# Designing a nanobody against a pentapeptide repeat protein

Target, from the Burkholderia pseudomallei pentapeptide repeat-containing protein: MSDLVHTALAALADTRTLTGIDLSDADLSGRDLSGCTFERVSLRGANLSAAQLDATRWLHCDLTGARLDGATR

Starting nanobody, numbered sequentially along the chain: QVQLQESGGGLVQAGGSLRLSCAASGGIRRILAMAWFRQAPGKAREFAAGISASGGSTDYEDSVKGRFTISRDNAKNTMYLQMNSLKPEDTAVYYCAALASTEDDTEEYEQFKLYWGKGTQVTVSS

Co-folded model of the target and the binder:
């Protein structure tokens, strides 16, 4: 798991919001991202397989080529 | 421009304690989170502890949980790592990292990037 992902998850744990961050190609597979808001986040080519995405909000995000196999909603 | 300065490293015997500090400066607009990473000889850099901007949320790698405590002083823009019950396996260069935006007048939208300090050596003798 990349150093950026670890640090971003620390930010999410408090505010449940990420903004203005490039997470292209990030491995977020299996992560619990429930209830989080993502604003101006690139997730191009990111792996979100089996992630928990219930109650998430996505504002001006780029998910081109992201993998979502088995992700919840 | 963004500068993260670690201090507090050194040599300590097993069972001892050290307190690391990281001071952030240099055109910082906002910090979303800060973290400590460490790199032992011959190993990849790994996450050790992270703290949110408010200081209200912390996370620890399993091998340091209960022994290390991360904290922040937001008035001084400084993060700390209290390391207790140190083991030889904790020997590493410890790096401060900050997920931060800068005071860049040319940016249309605020952007956050991960910035790194130069590291401080911690050596735990048996």
């Amino acid at each position: 798991m990349s150093d950026l992902v670890h640090t971003a998850l620390a930010a999410l744990a408090d505010t449940r919001t990420l903004t203005g961050i490039d997470l292209s190609d990030a491995d977020l597979s299996g992560r619990d991202l429930s209830g989080c808001t993502f604003e101006r986040v690139s997730l191009r080519g990111a792996n979100l397989s089996a992630a928990q995405l219930d109650a998430t909000r996505w504002l001006h995000c780029d998910l081109t080529g992201a993998r979502l196999d088995g992700a919840t909603r | 421009q963004v500068q993260l300065q670690e201090s507090g490293g050194g040599l300590v015997q097993a069972g001892g304690s050290l307190r690391l500090s990281c001071a952030a400066s240099g055109g910082i607009r906002r910090i979303l989170a800060m973290a400590w990473f460490r790199q032992a000889p011959g190993k990849a850099r790994e996450f050790a502890a992270g703290i949110s901007a408010s200081g209200g949320s912390t996370d620890y790698e399993d091998s340091v949980k209960g022994r290390f405590t991360i904290s922040r002083d937001n008035a001084k823009n400084t993060m700390y790592l209290q390391m207790n019950s140190l083991k030889p396996e904790d020997t590493a260069v410890y790096y401060c990292a900050a997920l931060a935006s800068t005071e860049d007048d040319t940016e249309e939208y605020e952007q956050f990037k991960l910035y790194w300090g130069k590291g401080t050596q911690v050596t735990v003798s048996s």

All structures and binding outcomes here are computed predictions, and none has been measured in an experiment.

## The CDR loops and the target's helical face

Problem: The starting nanobody is the first reference. Its L32 grazes target A11 and I21, while its F112 rests on target T19 and hydrogen-bonds backbone to backbone with target G20. Would L32V and F112V tighten or loosen the predicted grip?

Solution: Loosen it greatly, with no reliable binding position. Valine is shorter and branches near the backbone, so it may fit either site poorly.

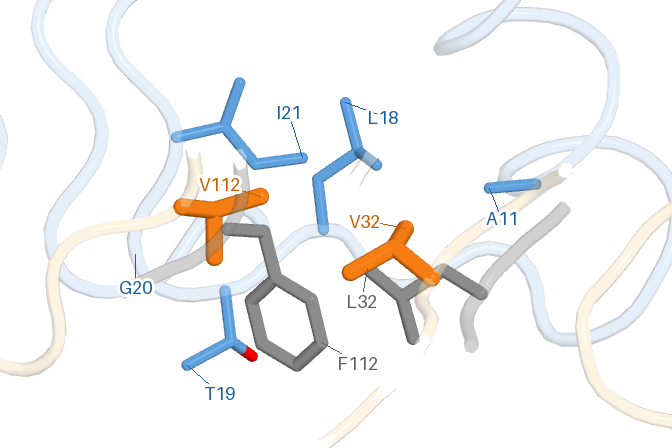
F112V and L32V near target A11, T19, G20 and I21, with old side chains gray, new ones orange and target residues blue. Each close-up shows one of several predicted models, with close polar atoms joined by dashes; a bond that most other predictions lack is treated as absent in the text.

Problem: Binder S54 hydrogen-bonds to target D14, and binder L114 nestles against target D3, L4 and T7. Is the binder predicted to be worse than the reference after S54R and L114Y?

Solution: Yes, far worse, and its placement becomes uncertain. Arginine could complement D14, but both replacements may be too bulky.

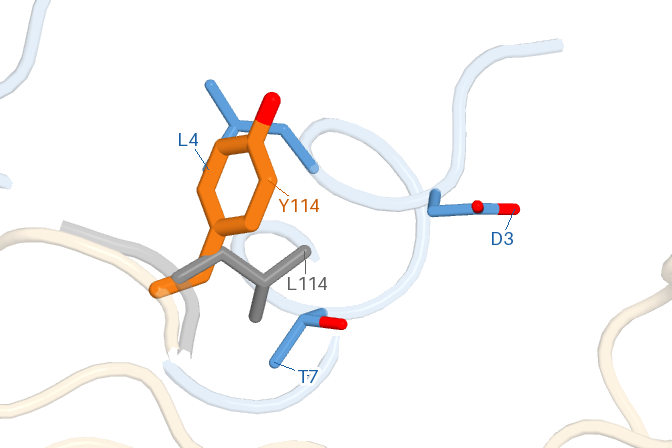
L114Y, laid onto the reference's pose, beside target D3, L4 and T7.

Problem: Binder G50 skims target A10, and binder S57 leans on target A13. Would G50D with S57N bind more weakly than the reference, or more strongly?

Solution: More strongly, by prediction, making this the new reference. Binder D50 rests on A10. Binder N57 keeps the A13 contact and hydrogen-bonds to both A13's backbone and target D14, which also gains a bond to binder A53's backbone. Asparagine's longer polar reach may help, though neither swap is tried alone.

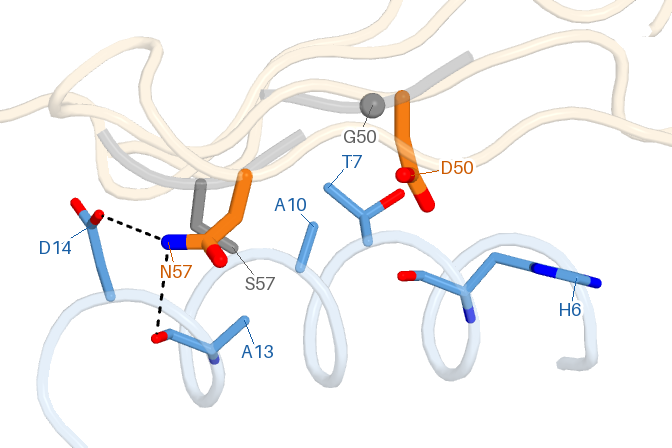
S57N and G50D near target A10, A13 and D14.

Problem: Binder A33 in CDR1 touches target T7, A10 and A11, and binder L114 in CDR3 touches target D3, L4 and T7. Would A33I and L114Y tighten or loosen the modelled grip?

Solution: Loosen it sharply, leaving no dependable arrangement. L114Y recurs from design 2, suggesting that its ring fits badly, though A33I may contribute.

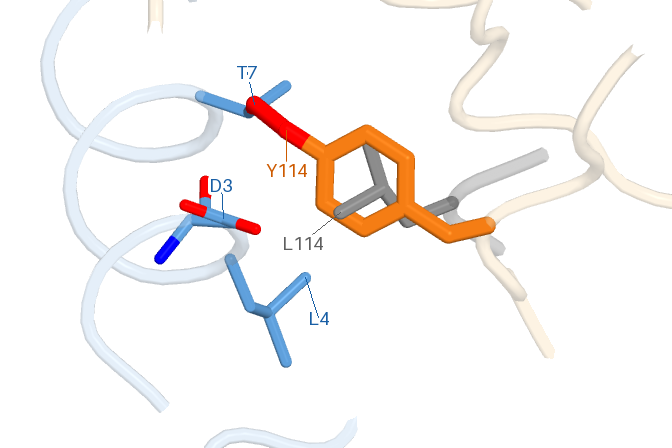
L114Y beside target D3, L4 and T7.

## Around target T7 and I21

Problem: Binder A33 meets the target's helical face, binder S52 and N57 bond to target D14, and binder F112 lies along target T19, G20 and I21. Is the binder predicted to be worse after A33F, S52R, N57M and F112N?

Solution: Yes, much worse, without a trustworthy complex. Methionine cannot replace asparagine's hydrogen bonds, and N112 offers little nonpolar surface, but the cause is unresolved.

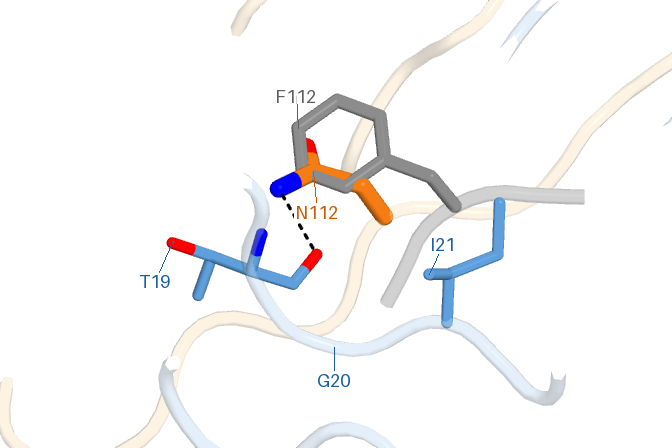
F112N beside target T19, G20 and I21.

Problem: Binder L32, A33 and D50 together cover target T7, A10 and A11, while binder L99 touches target T7 and I21. Would L32Y, A33S, D50G and L99Y make binding weaker or stronger?

Solution: Much weaker, the prediction says, with the binder's position in doubt. The added tyrosine rings may crowd surfaces that leucine suits.

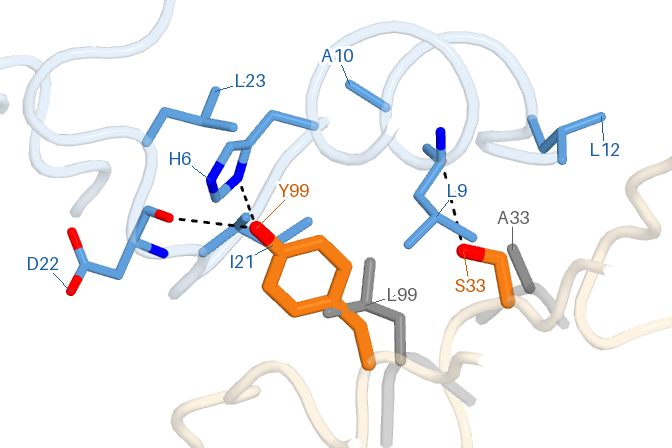
L99Y and A33S near target A10, I21 and L23.

Problem: Binder L32 touches target A11, binder S54 bonds to target D14, binder Y109 rests on target R40, and binder L114 covers target L4 and its neighbors. Would L32I, S54Y, Y109H and L114K tighten or loosen the predicted grip?

Solution: Loosen it greatly, with no convincing complex. Lysine might pair with target D3, but its charge probably sits poorly against nonpolar L4. The other swaps could also matter.

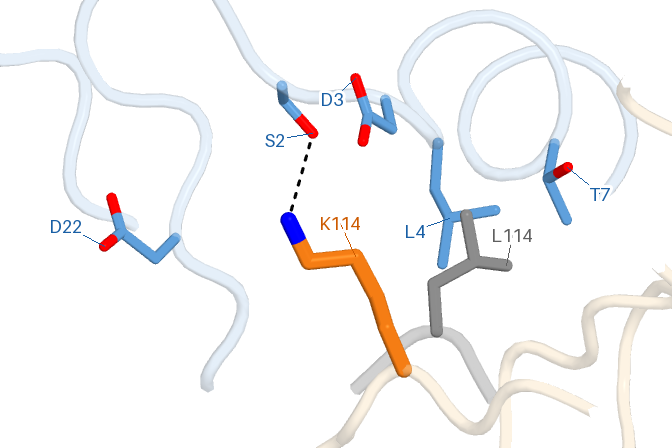
L114K near target D3, L4 and T7.

Problem: Binder A33 meets target T7, A10 and A11, and binder D50 also meets A10. Binder Y109 rests on target R40, and binder Q111 brushes target G20. Is the binder predicted to be worse after A33Y, D50G, Y109D and Q111K?

Solution: No, it is predicted to bind better and becomes the reference. Binder Y33 covers alanine's former partners, G50 has no lasting contact, and D109 and K111 touch only lightly. Binder F37 gains target T7, and binder E108's backbone bonds to R40, while some backbone hydrogen bonds around target A13 and D14 disappear. Tyrosine may cover the helix more fully, perhaps using room freed by glycine, but no swap is isolated.

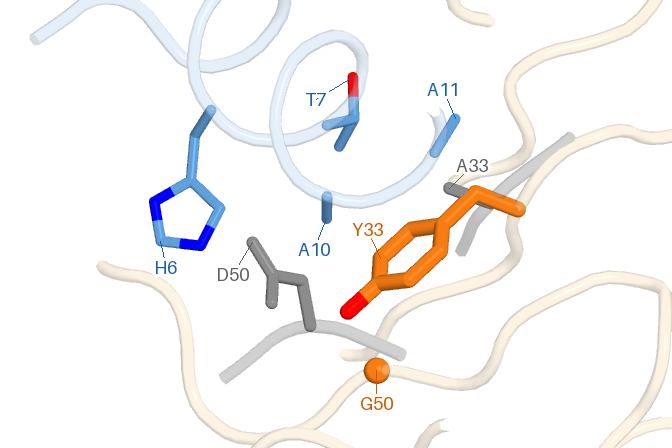
A33Y and D50G near target T7, A10 and A11.

Problem: Binder K111 grazes target G20, and binder L114 sits against target D3, L4 and T7. Would K111H with L114F bind more weakly than the reference, or more strongly?

Solution: Far more weakly, by prediction, with no clear placement. Since K111 makes so little contact, L114F is the likelier cause, suggesting that hydrophobicity alone is insufficient there.

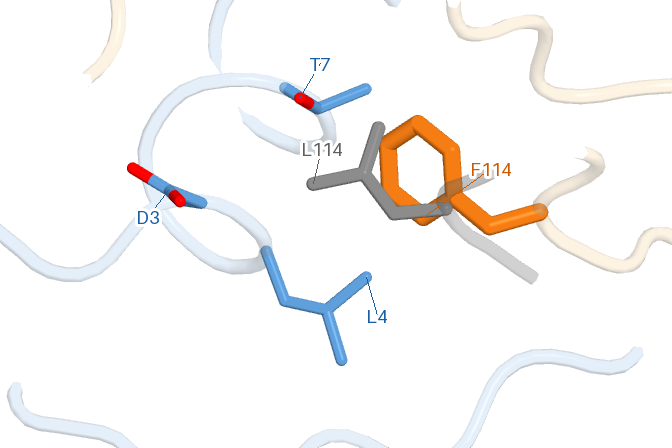
L114F beside target D3, L4 and T7.

Problem: Binder Y33 and L114 both meet target T7, binder A53 skims target D14, and binder L99 touches target A8 and I21. Would Y33W, A53D, L99V and L114W tighten or loosen the modelled grip?

Solution: Loosen it severely, leaving the complex uncertain. The tryptophans may crowd the helix, valine may fall short, and aspartate could repel D14.

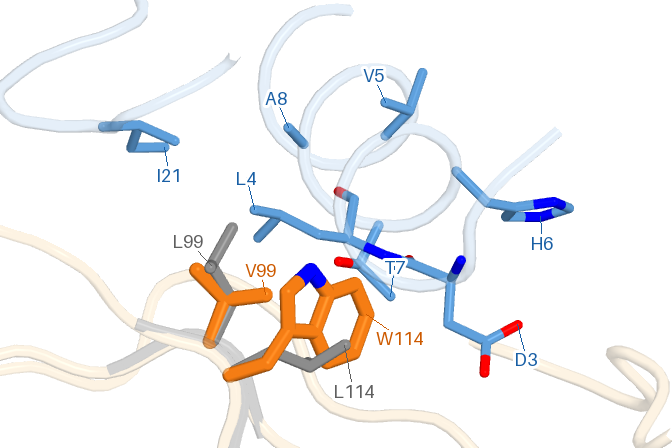
L114W and L99V, laid onto the reference's pose, near target L4, T7, A8 and I21.

## Around target D14 and R40

Problem: Binder S54 hydrogen-bonds to target D14, and binder E110's backbone bonds to target R40. Is the binder predicted to be worse after S54A and E110I?

Solution: Yes, it is modelled as worse. Binder I110 keeps the backbone bond, but binder E108 loses its own, and A54 has no lasting contact. Removing serine's hydroxyl plausibly hurts, as might removing a negative charge near R40.

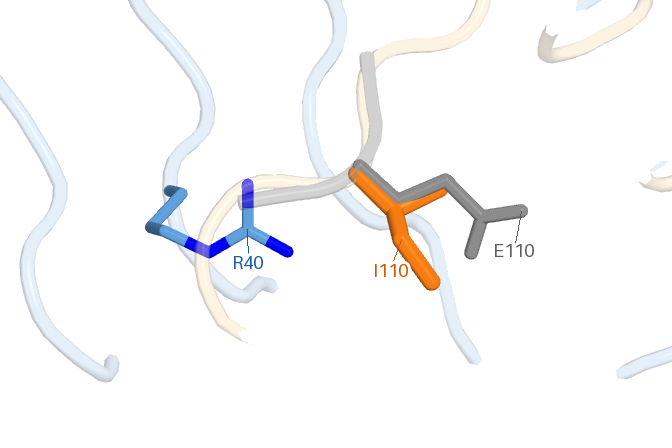
E110I beside target R40.

Problem: Binder A53 grazes target D14, and binder S54 bonds to it. Binder D109 brushes target R40, and binder F112 meets target G20 and I21. Would A53S, S54L, D109E and F112L make binding weaker or stronger?

Solution: Weaker, the prediction says. Binder L112 preserves phenylalanine's contacts, E109 stays peripheral, and S53 makes no lasting contact. Binder L54 and G55 bond to D14 through their backbones, and binder L32 settles against target A11 and T15. Those gains may not offset losing serine's hydroxyl and binder L99's contact with I21.

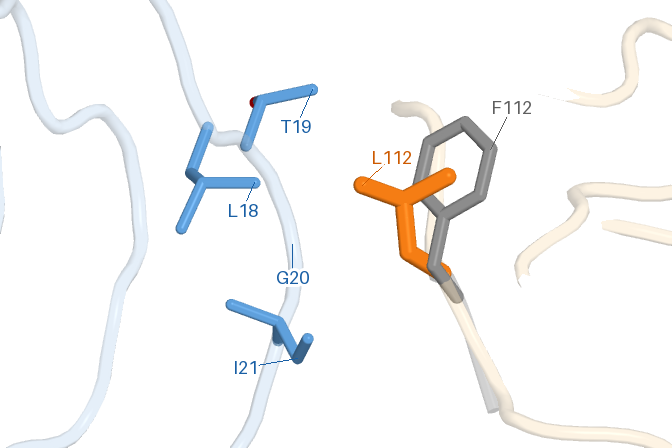
F112L beside target T19, G20 and I21.

Problem: Binder D109 and E110 adjoin target R40, binder F112 meets target G20 and I21, and binder L114 meets target D3, L4 and T7. Would D109G, E110G, F112Y and L114I tighten or loosen the predicted grip?

Solution: Loosen it greatly, with no reliable arrangement. Adjacent glycines may make CDR3 too flexible, and isoleucine's different branching may fit poorly.

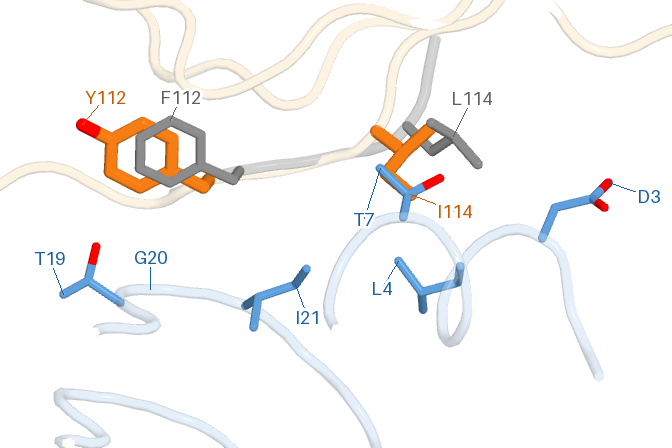
L114I and F112Y near target L4, T7, G20 and I21.

Problem: Binder A53 and D59 skim target D14 and A10, respectively. Binder E110's backbone bonds to target R40, and binder L114 covers target L4 and its neighbors. Is the binder predicted to be worse after A53Y, D59M, E110A and L114R?

Solution: Yes, far worse, with its position unresolved. Replacing L114 is again a suspect, since arginine puts charge beside a nonpolar surface.

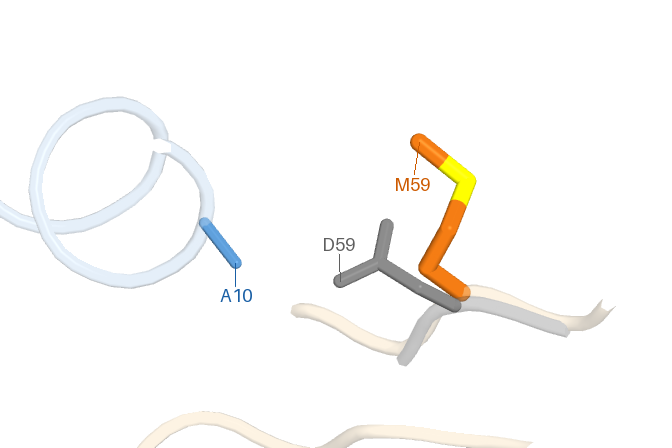
D59M, laid onto the reference's pose, beside target A10.

Problem: Binder S52 rests against target D14, and binder E110's backbone bonds to target R40. Would S52N with E110D bind more weakly than the reference, or more strongly?

Solution: More weakly, by prediction. Binder N52 adds a bond to D14, while binder D110 keeps the backbone bond and D109 moves against R40. However, binder S54 and E108 lose their hydrogen bonds, so the new contacts may merely displace useful ones.

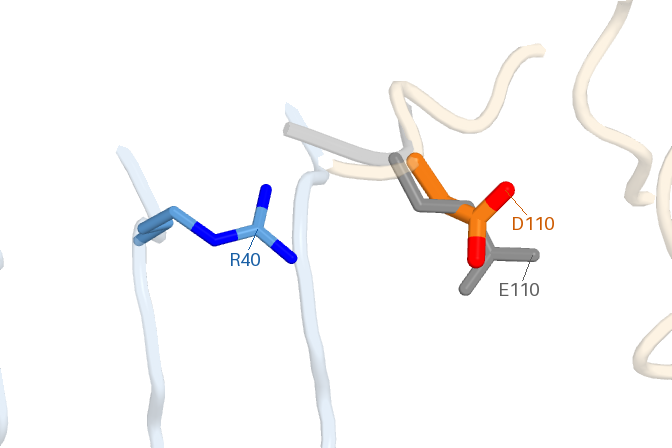
E110D beside target R40.

Problem: Binder A53 grazes target D14, and binder N57 hydrogen-bonds to it. Would A53I and N57K tighten or loosen the modelled grip?

Solution: Neither, likely, so the reference stays. Binder I53 makes no lasting contact, and K57 lies against D14 without a salt bridge. Binder G55's backbone gains a bond to D14, perhaps compensating as binder S54 loses its bond and binder L99 leaves target I21.

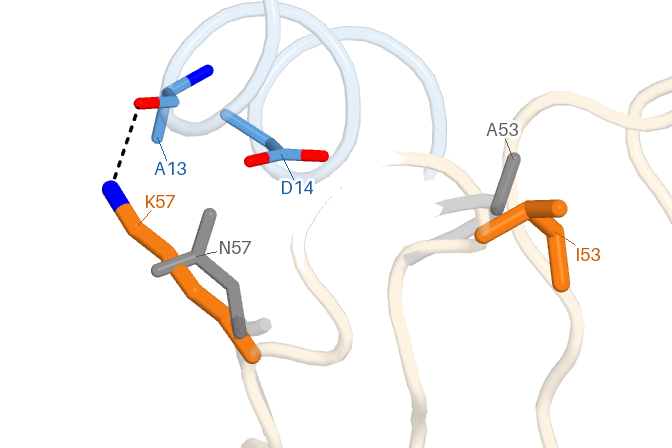
N57K and A53I near target A13 and D14.

## Around target A8, A11 and I21

Problem: Binder L32 brushes target A11, binder Y33 and L114 cover the target's helical face, and binder F112 meets target G20 and I21. Is the binder predicted to be worse after L32I, Y33S, F112G and L114I?

Solution: Yes, much worse, with no dependable complex. Serine and glycine remove substantial contact surface, and L114I may add a shape mismatch.

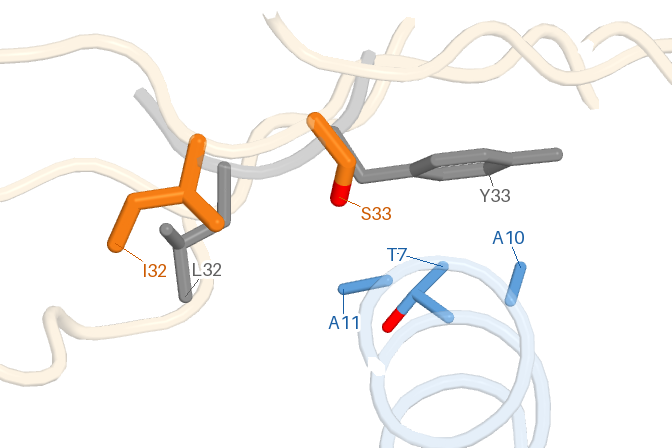
Y33S and L32I, laid onto the reference's pose, near target T7, A10 and A11.

Problem: Binder Y33 covers target T7, A10 and A11, binder S52 touches target D14, and binder L99 and F112 share target I21. Would Y33V, S52G, L99I and F112Y make binding weaker or stronger?

Solution: Far weaker, the prediction says, and placement is uncertain. Even modest changes may disturb the fit around I21, though the swaps at 33 and 52 could be responsible.

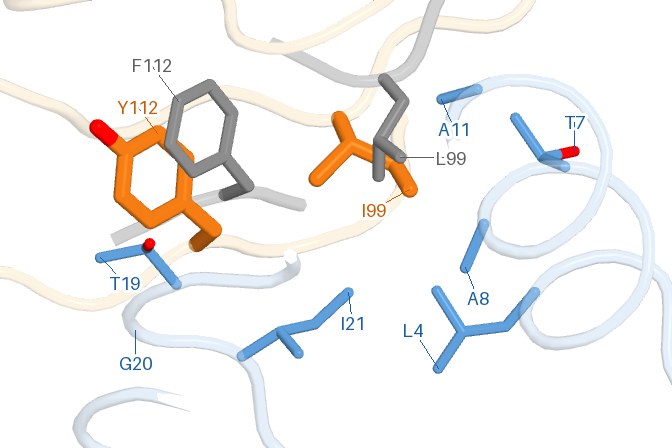
L99I and F112Y near target A8, G20 and I21.

Problem: Binder L99 lies against target A8 and I21, and binder D109 grazes target R40. Would L99P and D109G tighten or loosen the predicted grip?

Solution: Loosen it greatly, without a credible binding position. Proline lacks leucine's reach and may distort the base of CDR3, while glycine may relax the loop.

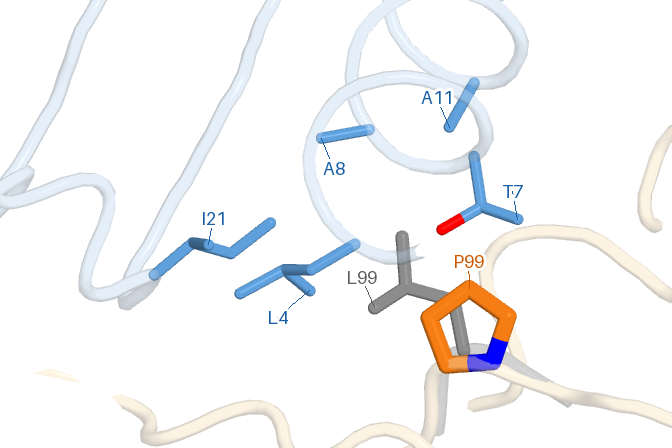
L99P, laid onto the reference's pose, near target A8 and I21.

## The whole interface

Design 8 is the best overall, with a confidently modelled interface and far better predicted binding than the start. It carries A33Y, S57N, Y109D and Q111K, with position 50 back to glycine.

Final nanobody: QVQLQESGGGLVQAGGSLRLSCAASGGIRRILYMAWFRQAPGKAREFAAGISASGGNTDYEDSVKGRFTISRDNAKNTMYLQMNSLKPEDTAVYYCAALASTEDDTEEDEKFKLYWGKGTQVTVSS

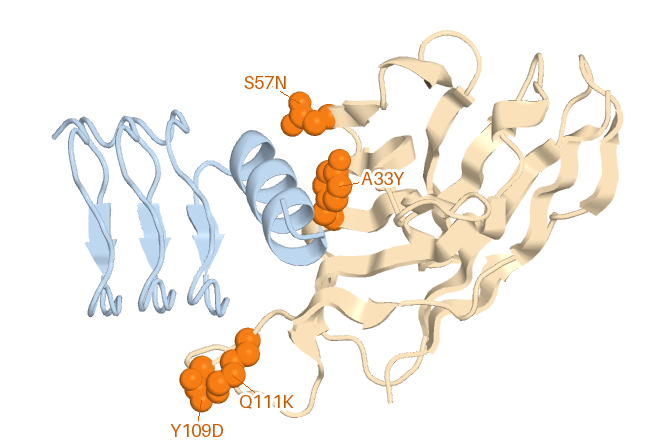
The final complex, with the target pale blue, the binder pale orange and side chains that differ from the start as orange spheres.

The predictions favor close coverage of the target's helical face. Binder L114 meets target D3, L4 and T7, and binder L99 meets target A8 and I21. Every design replacing either leucine is predicted to be far worse, though always alongside other swaps. Tyrosine at binder position 33, with glycine at 50, suits target T7, A10 and A11, and alanine also works there. Binder framework residues, never varied, complete the cover: R45 forms a salt bridge with target D3, while aromatic F37, F47 and W116 meet target D3, H6 and T7.

At target D14, the predictions favor compact polar side chains: serine at binder positions 52 and 54, and asparagine at 57, where lysine appears tolerable. Binder position 112 favors a sizable nonpolar side chain against target I21, preferably phenylalanine, with its backbone bonded to target G20. Target R40 is held by the backbones of binder E108 and E110, so loop shape probably matters there.

The predictions argue against replacing the leucines at 99 and 114, losing serine at 54, putting glycine into the contacting stretch of CDR3, or adding contacts that displace existing ones.